Shaping a nanobody against a PadR family regulator

The target was a PadR family transcriptional regulator from an unclassified Candidatus Micrarchaeota archaeon, possibly a single domain of it.

Target sequence: MKAQESKALRRLKESLTTGNLWLSILTLLKKRDCYAYEISPLIKKQFGFEMNLIMGYLVLYKMEADGLISSYHMERKKYYKIIPFGKKQLENGKKLLTSTAARFG

Starting nanobody: QVQLQESGGGLVQAGGSLRLSCAASGSTSSIEAVGWYRQAPGKLRELVAAIHRSGFTMYADSVKGRFTISRDNAKNTVYLQMNSLKAEDTAVYYCNAYVYRDGESYDYWGQGTQVTVSS

Modelled complex:
Amino acid sequence: MKAQESKALRRLKESLTTGNLWLSILTLLKKRDCYAYEISPLIKKQFGFEMNLIMGYLVLYKMEADGLISSYHMERKKYYKIIPFGKKQLENGKKLLTSTAARFG
Amino acid sequence: QVQLQESGGGLVQAGGSLRLSCAASGSTSSIEAVGWYRQAPGKLRELVAAIHRSGFTMYADSVKGRFTISRDNAKNTVYLQMNSLKAEDTAVYYCNAYVYRDGESYDYWGQGTQVTVSS
């Protein structure tokens, strides 16, 4: 039997996974360019959670509009690429998470 | 649980228009996003358009500028307005509702509606 987790902890996990997909997506794109359909299995493999396809597309749209990534077409697929502002924002996000965790003792 | 019923498909000439409807019933308040997918014979199912509960929308590049997704919350219905239709748009169109509830993710699908674009 797996241990029951509190609703508060579940909400935190959600905030760090499905609630902030941009962190996971940028981490993958830092390694190489990807097209949308390969992102979900890569997220599951590296981060251990399921990314819903509709939500993934919606987040990718926002990330491009926010200047974190760009896209291009190759062989009838739309590839996404992390760009310099996206790399900076990923590093800032990692620093925020690290410093915040340290404040909890 | 969420049930979805698509309607509005049919035969239309190239350059014409159709409006698809996806009516949702059941536990609809938990729907986070609704998407329209399509599948042509021998091809993989592809996401065409989606709308988030916040109102944010996205479109596949192949339909951007021609298709519009919208929502009527009073009727629990999502629409796909398809203009300037091409033969390549011929497919079965499916509605999908993404639900996130109590830490669990669920996808609900309609039965599909056929869209046929003739030249």

The site centred on a helical patch of Leu53, Ile54, Met55, Tyr57, Leu58 and Tyr61, bordered by Glu14, Asn52, His73 and Lys78. The nanobody covered it with CDR2, CDR3 and framework residues. Numbering runs sequentially along each chain, following no antibody scheme. Every structure and effect here was predicted, and no binding measurement contributed.

The first mutant, p.Gly35Asp + p.Tyr59Leu, had far weaker predicted binding than the start and could not be placed reliably. Gly35 in CDR1 had grazed target Ile54, and Tyr59 in CDR2 had grazed target Tyr61. A carboxylate beside hydrophobic Ile54 may have been costly.

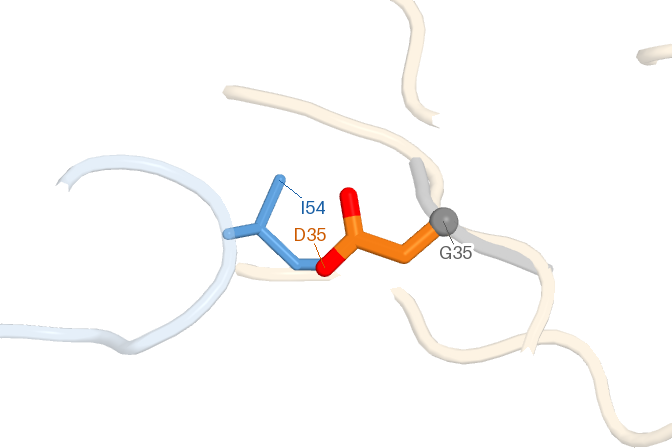
p.Gly35Asp laid onto the earlier pose near target Ile54, with the old side chain gray, the new one orange and target residues blue. In every panel, a dashed line is a polar contact in that particular model; the discussion ignores those that don't recur across predictions.

With p.Gly35Ala + p.Gly103Tyr, predicted binding was reduced. Ala35 now packed against target Ile54, and Tyr103 in CDR3 against target Arg10 and Glu14, where the glycines had hardly reached. Framework Asp61, however, lost its packing on target Lys78. Added contact did not guarantee a gain.

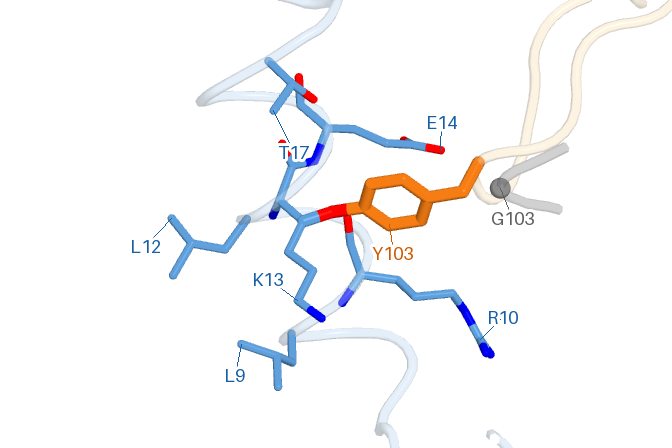
p.Gly103Tyr with target Arg10, Glu14 and their neighbours.

For p.Ala50Val + p.Asp102Glu, predicted binding was greatly reduced, and no dependable pose emerged. Ala50 in CDR2 had rested on target Leu58, while Asp102 in CDR3 only brushed target Arg10. Branched valine may have needed more room than was available.

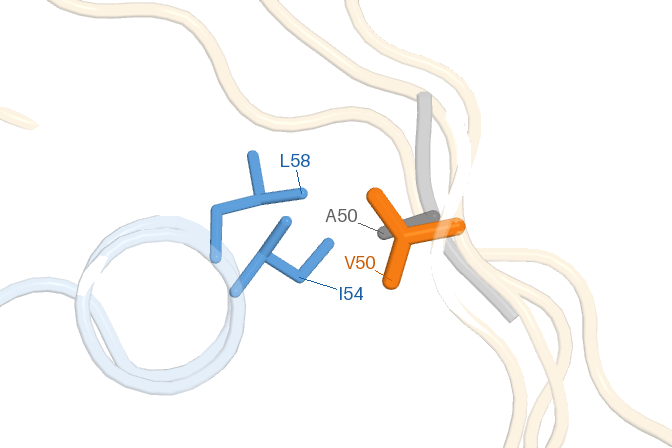
p.Ala50Val with target Ile54 and Leu58.

Next, p.Phe56Met + p.Tyr98Ser gave weaker predicted binding. In CDR2, Met56 kept the phenylalanine's contacts with target Leu58 and Lys62 but missed Tyr61. In CDR3, Tyr98 had lain against target Asn52 and Met55, whereas little Ser98 only skimmed Asn52 and Ile54, probably leaving that surface poorly covered.

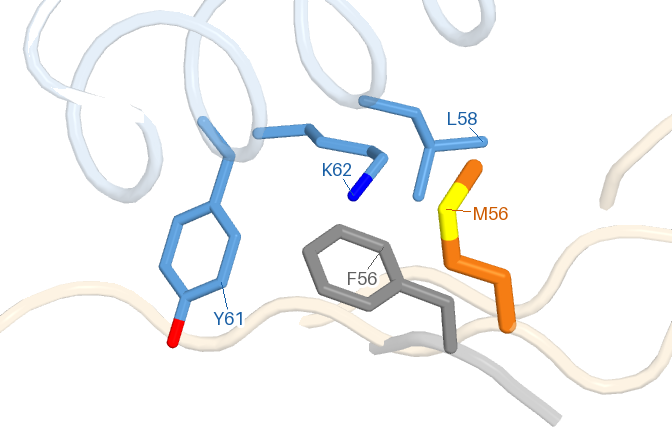
p.Phe56Met with target Leu58, Tyr61 and Lys62.

The mutant p.Ala50Thr + p.Met58Leu showed much weaker predicted binding, with an uncertain pose. Again a branched residue replaced the alanine facing target Leu58. But Met58 in CDR2 had spanned target Tyr57, Leu58 and Tyr61, so either mutation could have mattered.

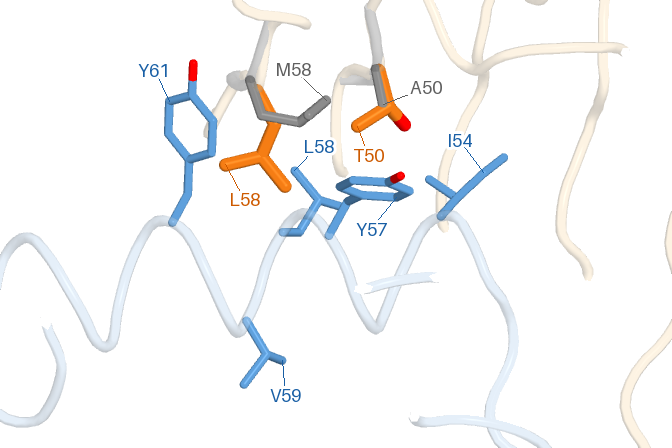
p.Ala50Thr + p.Met58Leu laid onto the earlier pose, with target Ile54, Tyr57, Leu58 and Tyr61.

With p.Ala50Val + p.Thr57Leu, predicted binding was sharply reduced, and placement was again unreliable. Binder Thr57 had made only glancing contact with target Leu58 and Tyr61. Position 50 had now been enlarged alongside different partners with the same result, suggesting a tight fit against target Leu58.

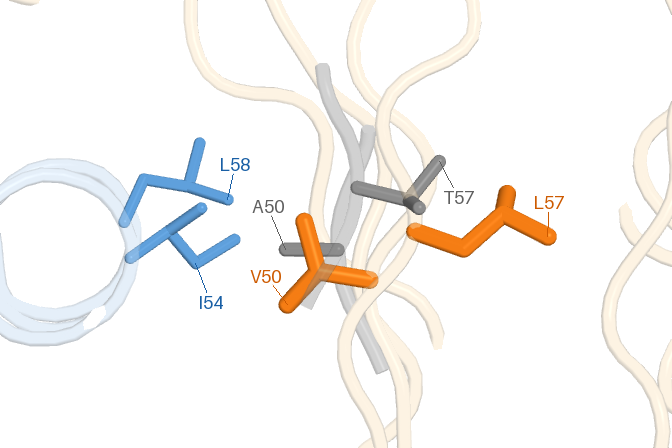
p.Ala50Val + p.Thr57Leu with target Ile54 and Leu58.

The pair p.Tyr98Lys + p.Gly103Arg left predicted binding far weaker and the pose unresolved. Lysine removed the ring from target Asn52 and Met55, while arginine brought bulk and positive charge near target Arg10 and Glu14. Their effects could not be separated.

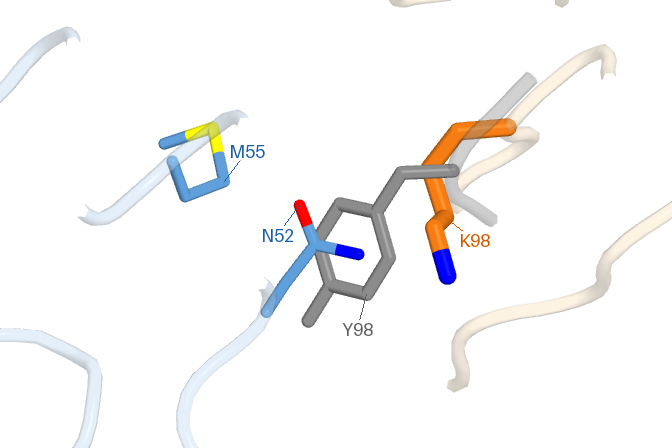
p.Tyr98Lys with target Asn52 and Met55.

With p.Met58Tyr + p.Asp107Glu, predicted binding was improved. Tyr58 covered target Tyr57, Leu58 and Tyr61 as methionine had, and Glu107 in CDR3 preserved the hydrogen bond to target Asn52. Binder Lys64 gained a hydrogen bond to target Tyr61, while binder Tyr100 lost one to Glu14. A rigid ring plausibly suited this aromatic patch, though neither mutation was tested alone. Both were carried forward in the best design so far.

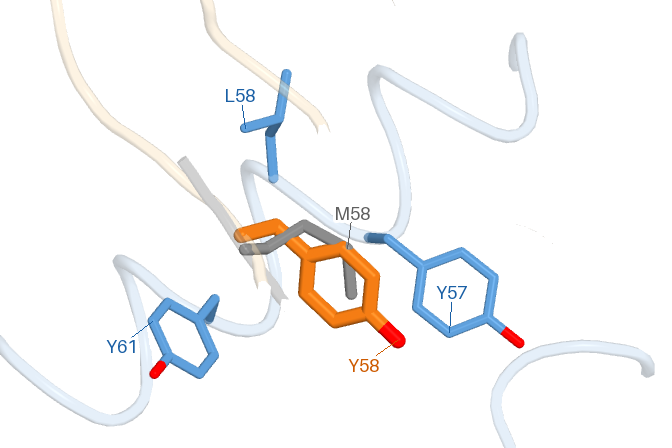
p.Met58Tyr with target Tyr57, Leu58 and Tyr61.

On that background, p.Ser29Pro + p.Ala33Ser greatly reduced predicted binding. Position 29 in CDR1 stayed clear of the target. Ala33 had lightly met target Ile54, Met55 and Leu58, and Ser33 settled on Ile54. Packing shifted nearby, with binder Tyr37 leaving Ile54, Ala50 leaving Leu58 and His52 leaving Met55. The proline or the polar serine may have unsettled the central fit.

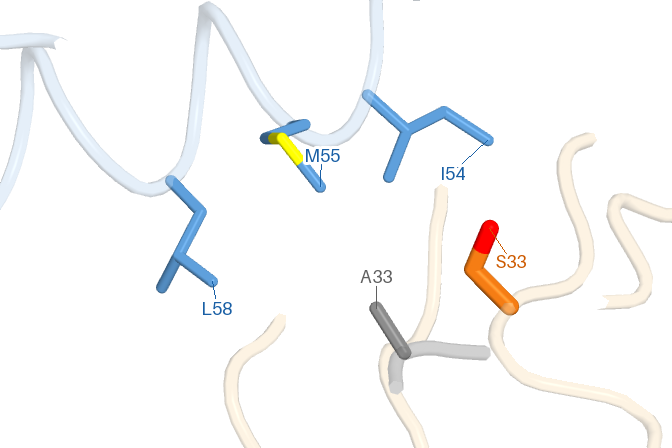
p.Ala33Ser with target Ile54, Met55 and Leu58.

For p.Phe56Ser + p.Tyr98Glu, predicted binding was weaker. Ser56 retained only a faint touch on target Leu58. Glu98 hydrogen-bonded to the backbone of target Leu53, Ile54 and Met55, but no longer packed on Met55. Binder Tyr58 and Lys64 lost their hold on target Tyr61, and Glu107 its bond to Asn52. The new bonds apparently did not repay these losses.

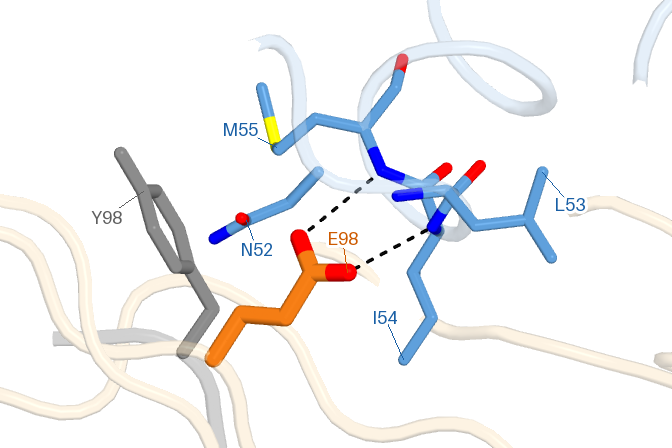
p.Tyr98Glu with target Asn52, Leu53, Ile54 and Met55.

Then p.Ile51Arg + p.Tyr98Lys made predicted binding much weaker, yielding no trustworthy pose. Ile51 in CDR2 had no lasting target contact, so arginine might have disturbed the nanobody's own fold. Lysine again displaced the ring lying on target Asn52 and Met55.

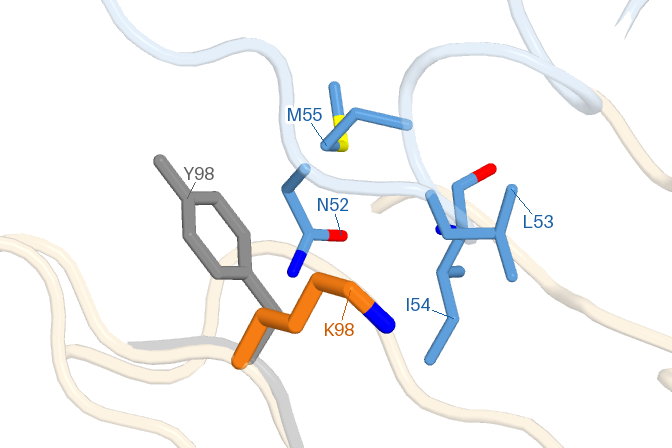
p.Tyr98Lys laid onto the earlier pose, with target Asn52, Leu53, Ile54 and Met55.

With p.Ala33Thr + p.Tyr58Met, predicted binding was reduced. Thr33 packed on target Ile54, but the restored methionine held only Tyr57, giving up Leu58 and Tyr61. Binder Asp61 also lost its hydrogen bond to target His73 and its salt bridge to Lys78.

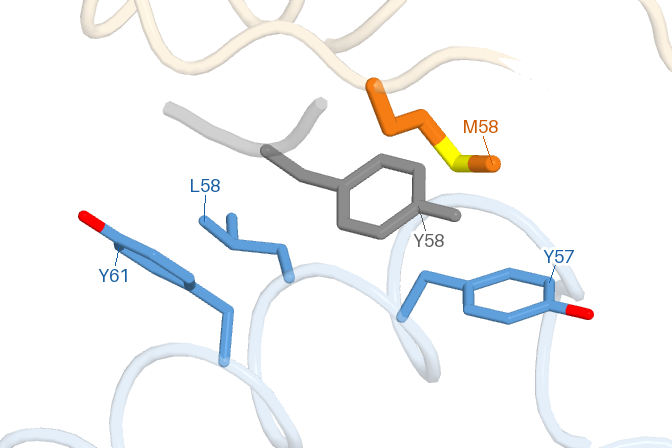
p.Tyr58Met with target Tyr57, Leu58 and Tyr61.

The combination p.Tyr58Leu + p.Tyr98Phe had weaker predicted binding. Phe98 preserved the packing on target Asn52 and Met55, so those contacts did not need the hydroxyl. Binder Leu58 reached only target Tyr57, and the Asp61 salt bridge to target Lys78 disappeared. Position 58 seemed the likelier cause.

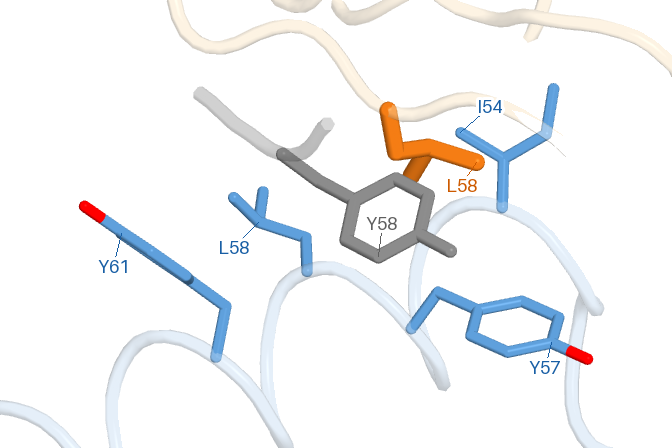
p.Tyr58Leu with target Ile54, Tyr57, Leu58 and Tyr61.

For p.Thr28Ser + p.Glu32Thr, predicted binding was stronger. Neither CDR1 residue had been in steady contact, and afterwards only Thr32 brushed target Met55. Binder Arg45 regained a backbone hydrogen bond to target Tyr37, while Lys64 lost its bond to Tyr61. These small shifts did not clearly explain the gain. Both mutations joined the best design so far.

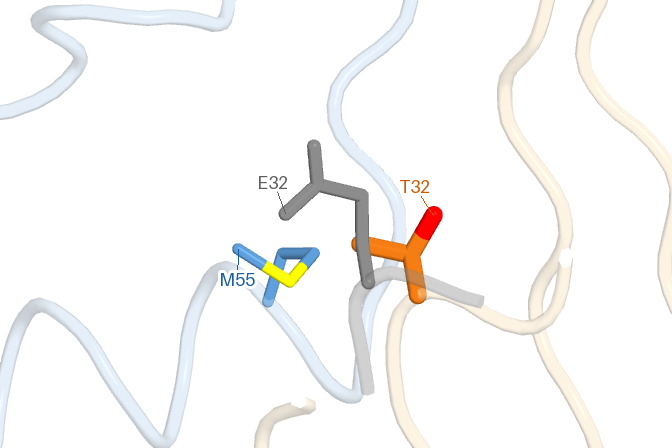
p.Glu32Thr with target Met55.

Next came p.Val34Met + p.Tyr58Met, and predicted binding was greatly reduced. Met34 in CDR1 only grazed target Ile54, as valine had. Met58 again held target Tyr57 alone, binder Ala50 slipped from Leu58 to Ile54, and the Asp61 salt bridge and Arg45 hydrogen bond were lost. Methionine had spanned the patch in the starting design, so it was perhaps simply a less dependable anchor than tyrosine.

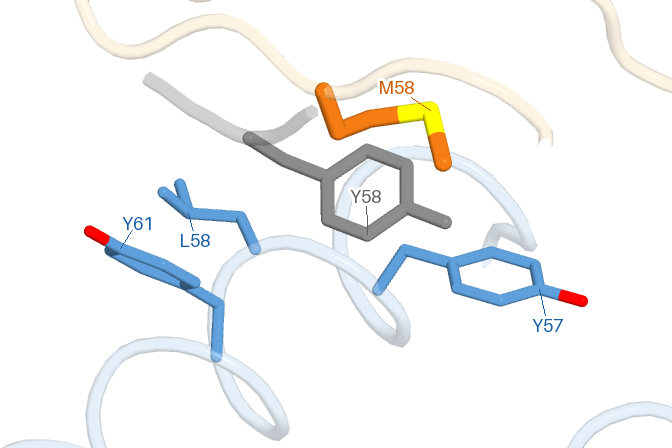
p.Tyr58Met with target Tyr57, Leu58 and Tyr61.

With p.Phe56Gly + p.Glu104Lys, predicted binding was improved. Gly56 gave up the ring's packing on target Leu58, Tyr61 and Lys62, keeping just a trace of contact with Leu58. In CDR3, Glu104 had brushed target Lys2, whereas Lys104 made no steady contact. The contacts did not account for the gain, but the ring was evidently dispensable here. Both mutations were kept.

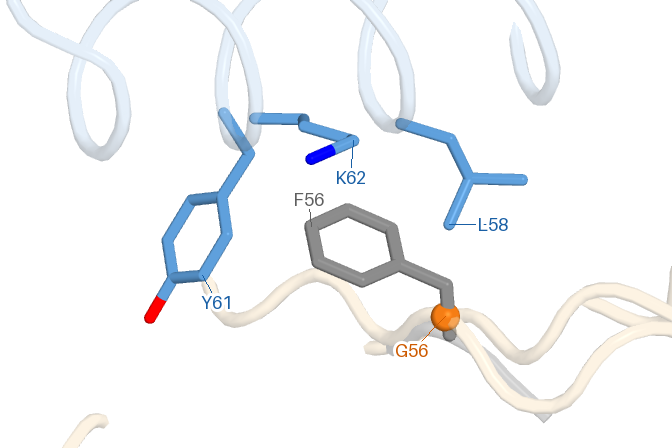
p.Phe56Gly with target Leu58, Tyr61 and Lys62.

The mutant p.Tyr58Lys + p.Glu107Phe had far weaker predicted binding and no reliable placement. Glu107 by then hardly met target Asn52, whereas Tyr58 still covered target Tyr57, Leu58 and Tyr61. A flexible, charged chain was probably a poor substitute on that surface.

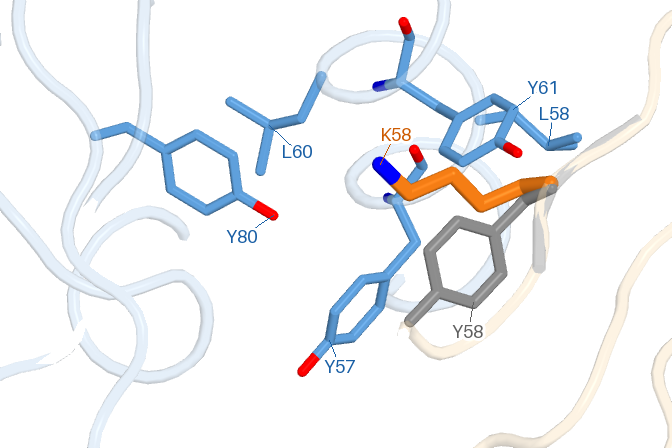
p.Tyr58Lys laid onto the earlier pose, with target Tyr57, Leu58, Tyr61 and their neighbours.

The best design overall carried p.Thr28Ser + p.Glu32Thr + p.Phe56Gly + p.Met58Tyr + p.Glu104Lys + p.Asp107Glu. Its predicted binding was much stronger than that of the start, and its interface was modelled with confidence.

Final nanobody: QVQLQESGGGLVQAGGSLRLSCAASGSSSSITAVGWYRQAPGKLRELVAAIHRSGGTYYADSVKGRFTISRDNAKNTVYLQMNSLKAEDTAVYYCNAYVYRDGKSYEYWGQGTQVTVSS

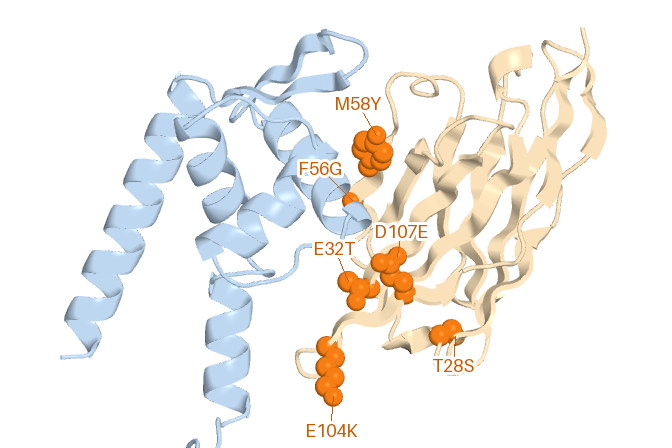
The final complex, with the target pale blue, the binder pale orange and side chains that differ from the start as orange spheres.

What did this target want? The predictions favored close, largely nonpolar coverage of its helical patch: tyrosine at binder position 58 across target Tyr57, Leu58 and Tyr61, an aromatic ring at 98 against Asn52 and Met55, and a small alanine at 50 against Leu58. Binder Tyr37, Leu47, His52 and Asn96 completed that core. Around it, binder Asp61 paired with target His73 and Lys78, Tyr100 and the Gly103 backbone hydrogen-bonded to Glu14, and Arg45 made a backbone hydrogen bond with target Tyr37. Position 56 needed no large side chain.

The predictions disfavored branching at binder position 50, losing the ring at 58 or 98, enlarging the residues at 33 and 35 beside target Ile54, and replacing Gly103 with something bulky. Because mutations always came in pairs, these preferences remained inferences, best supported where the same pattern recurred with different partners.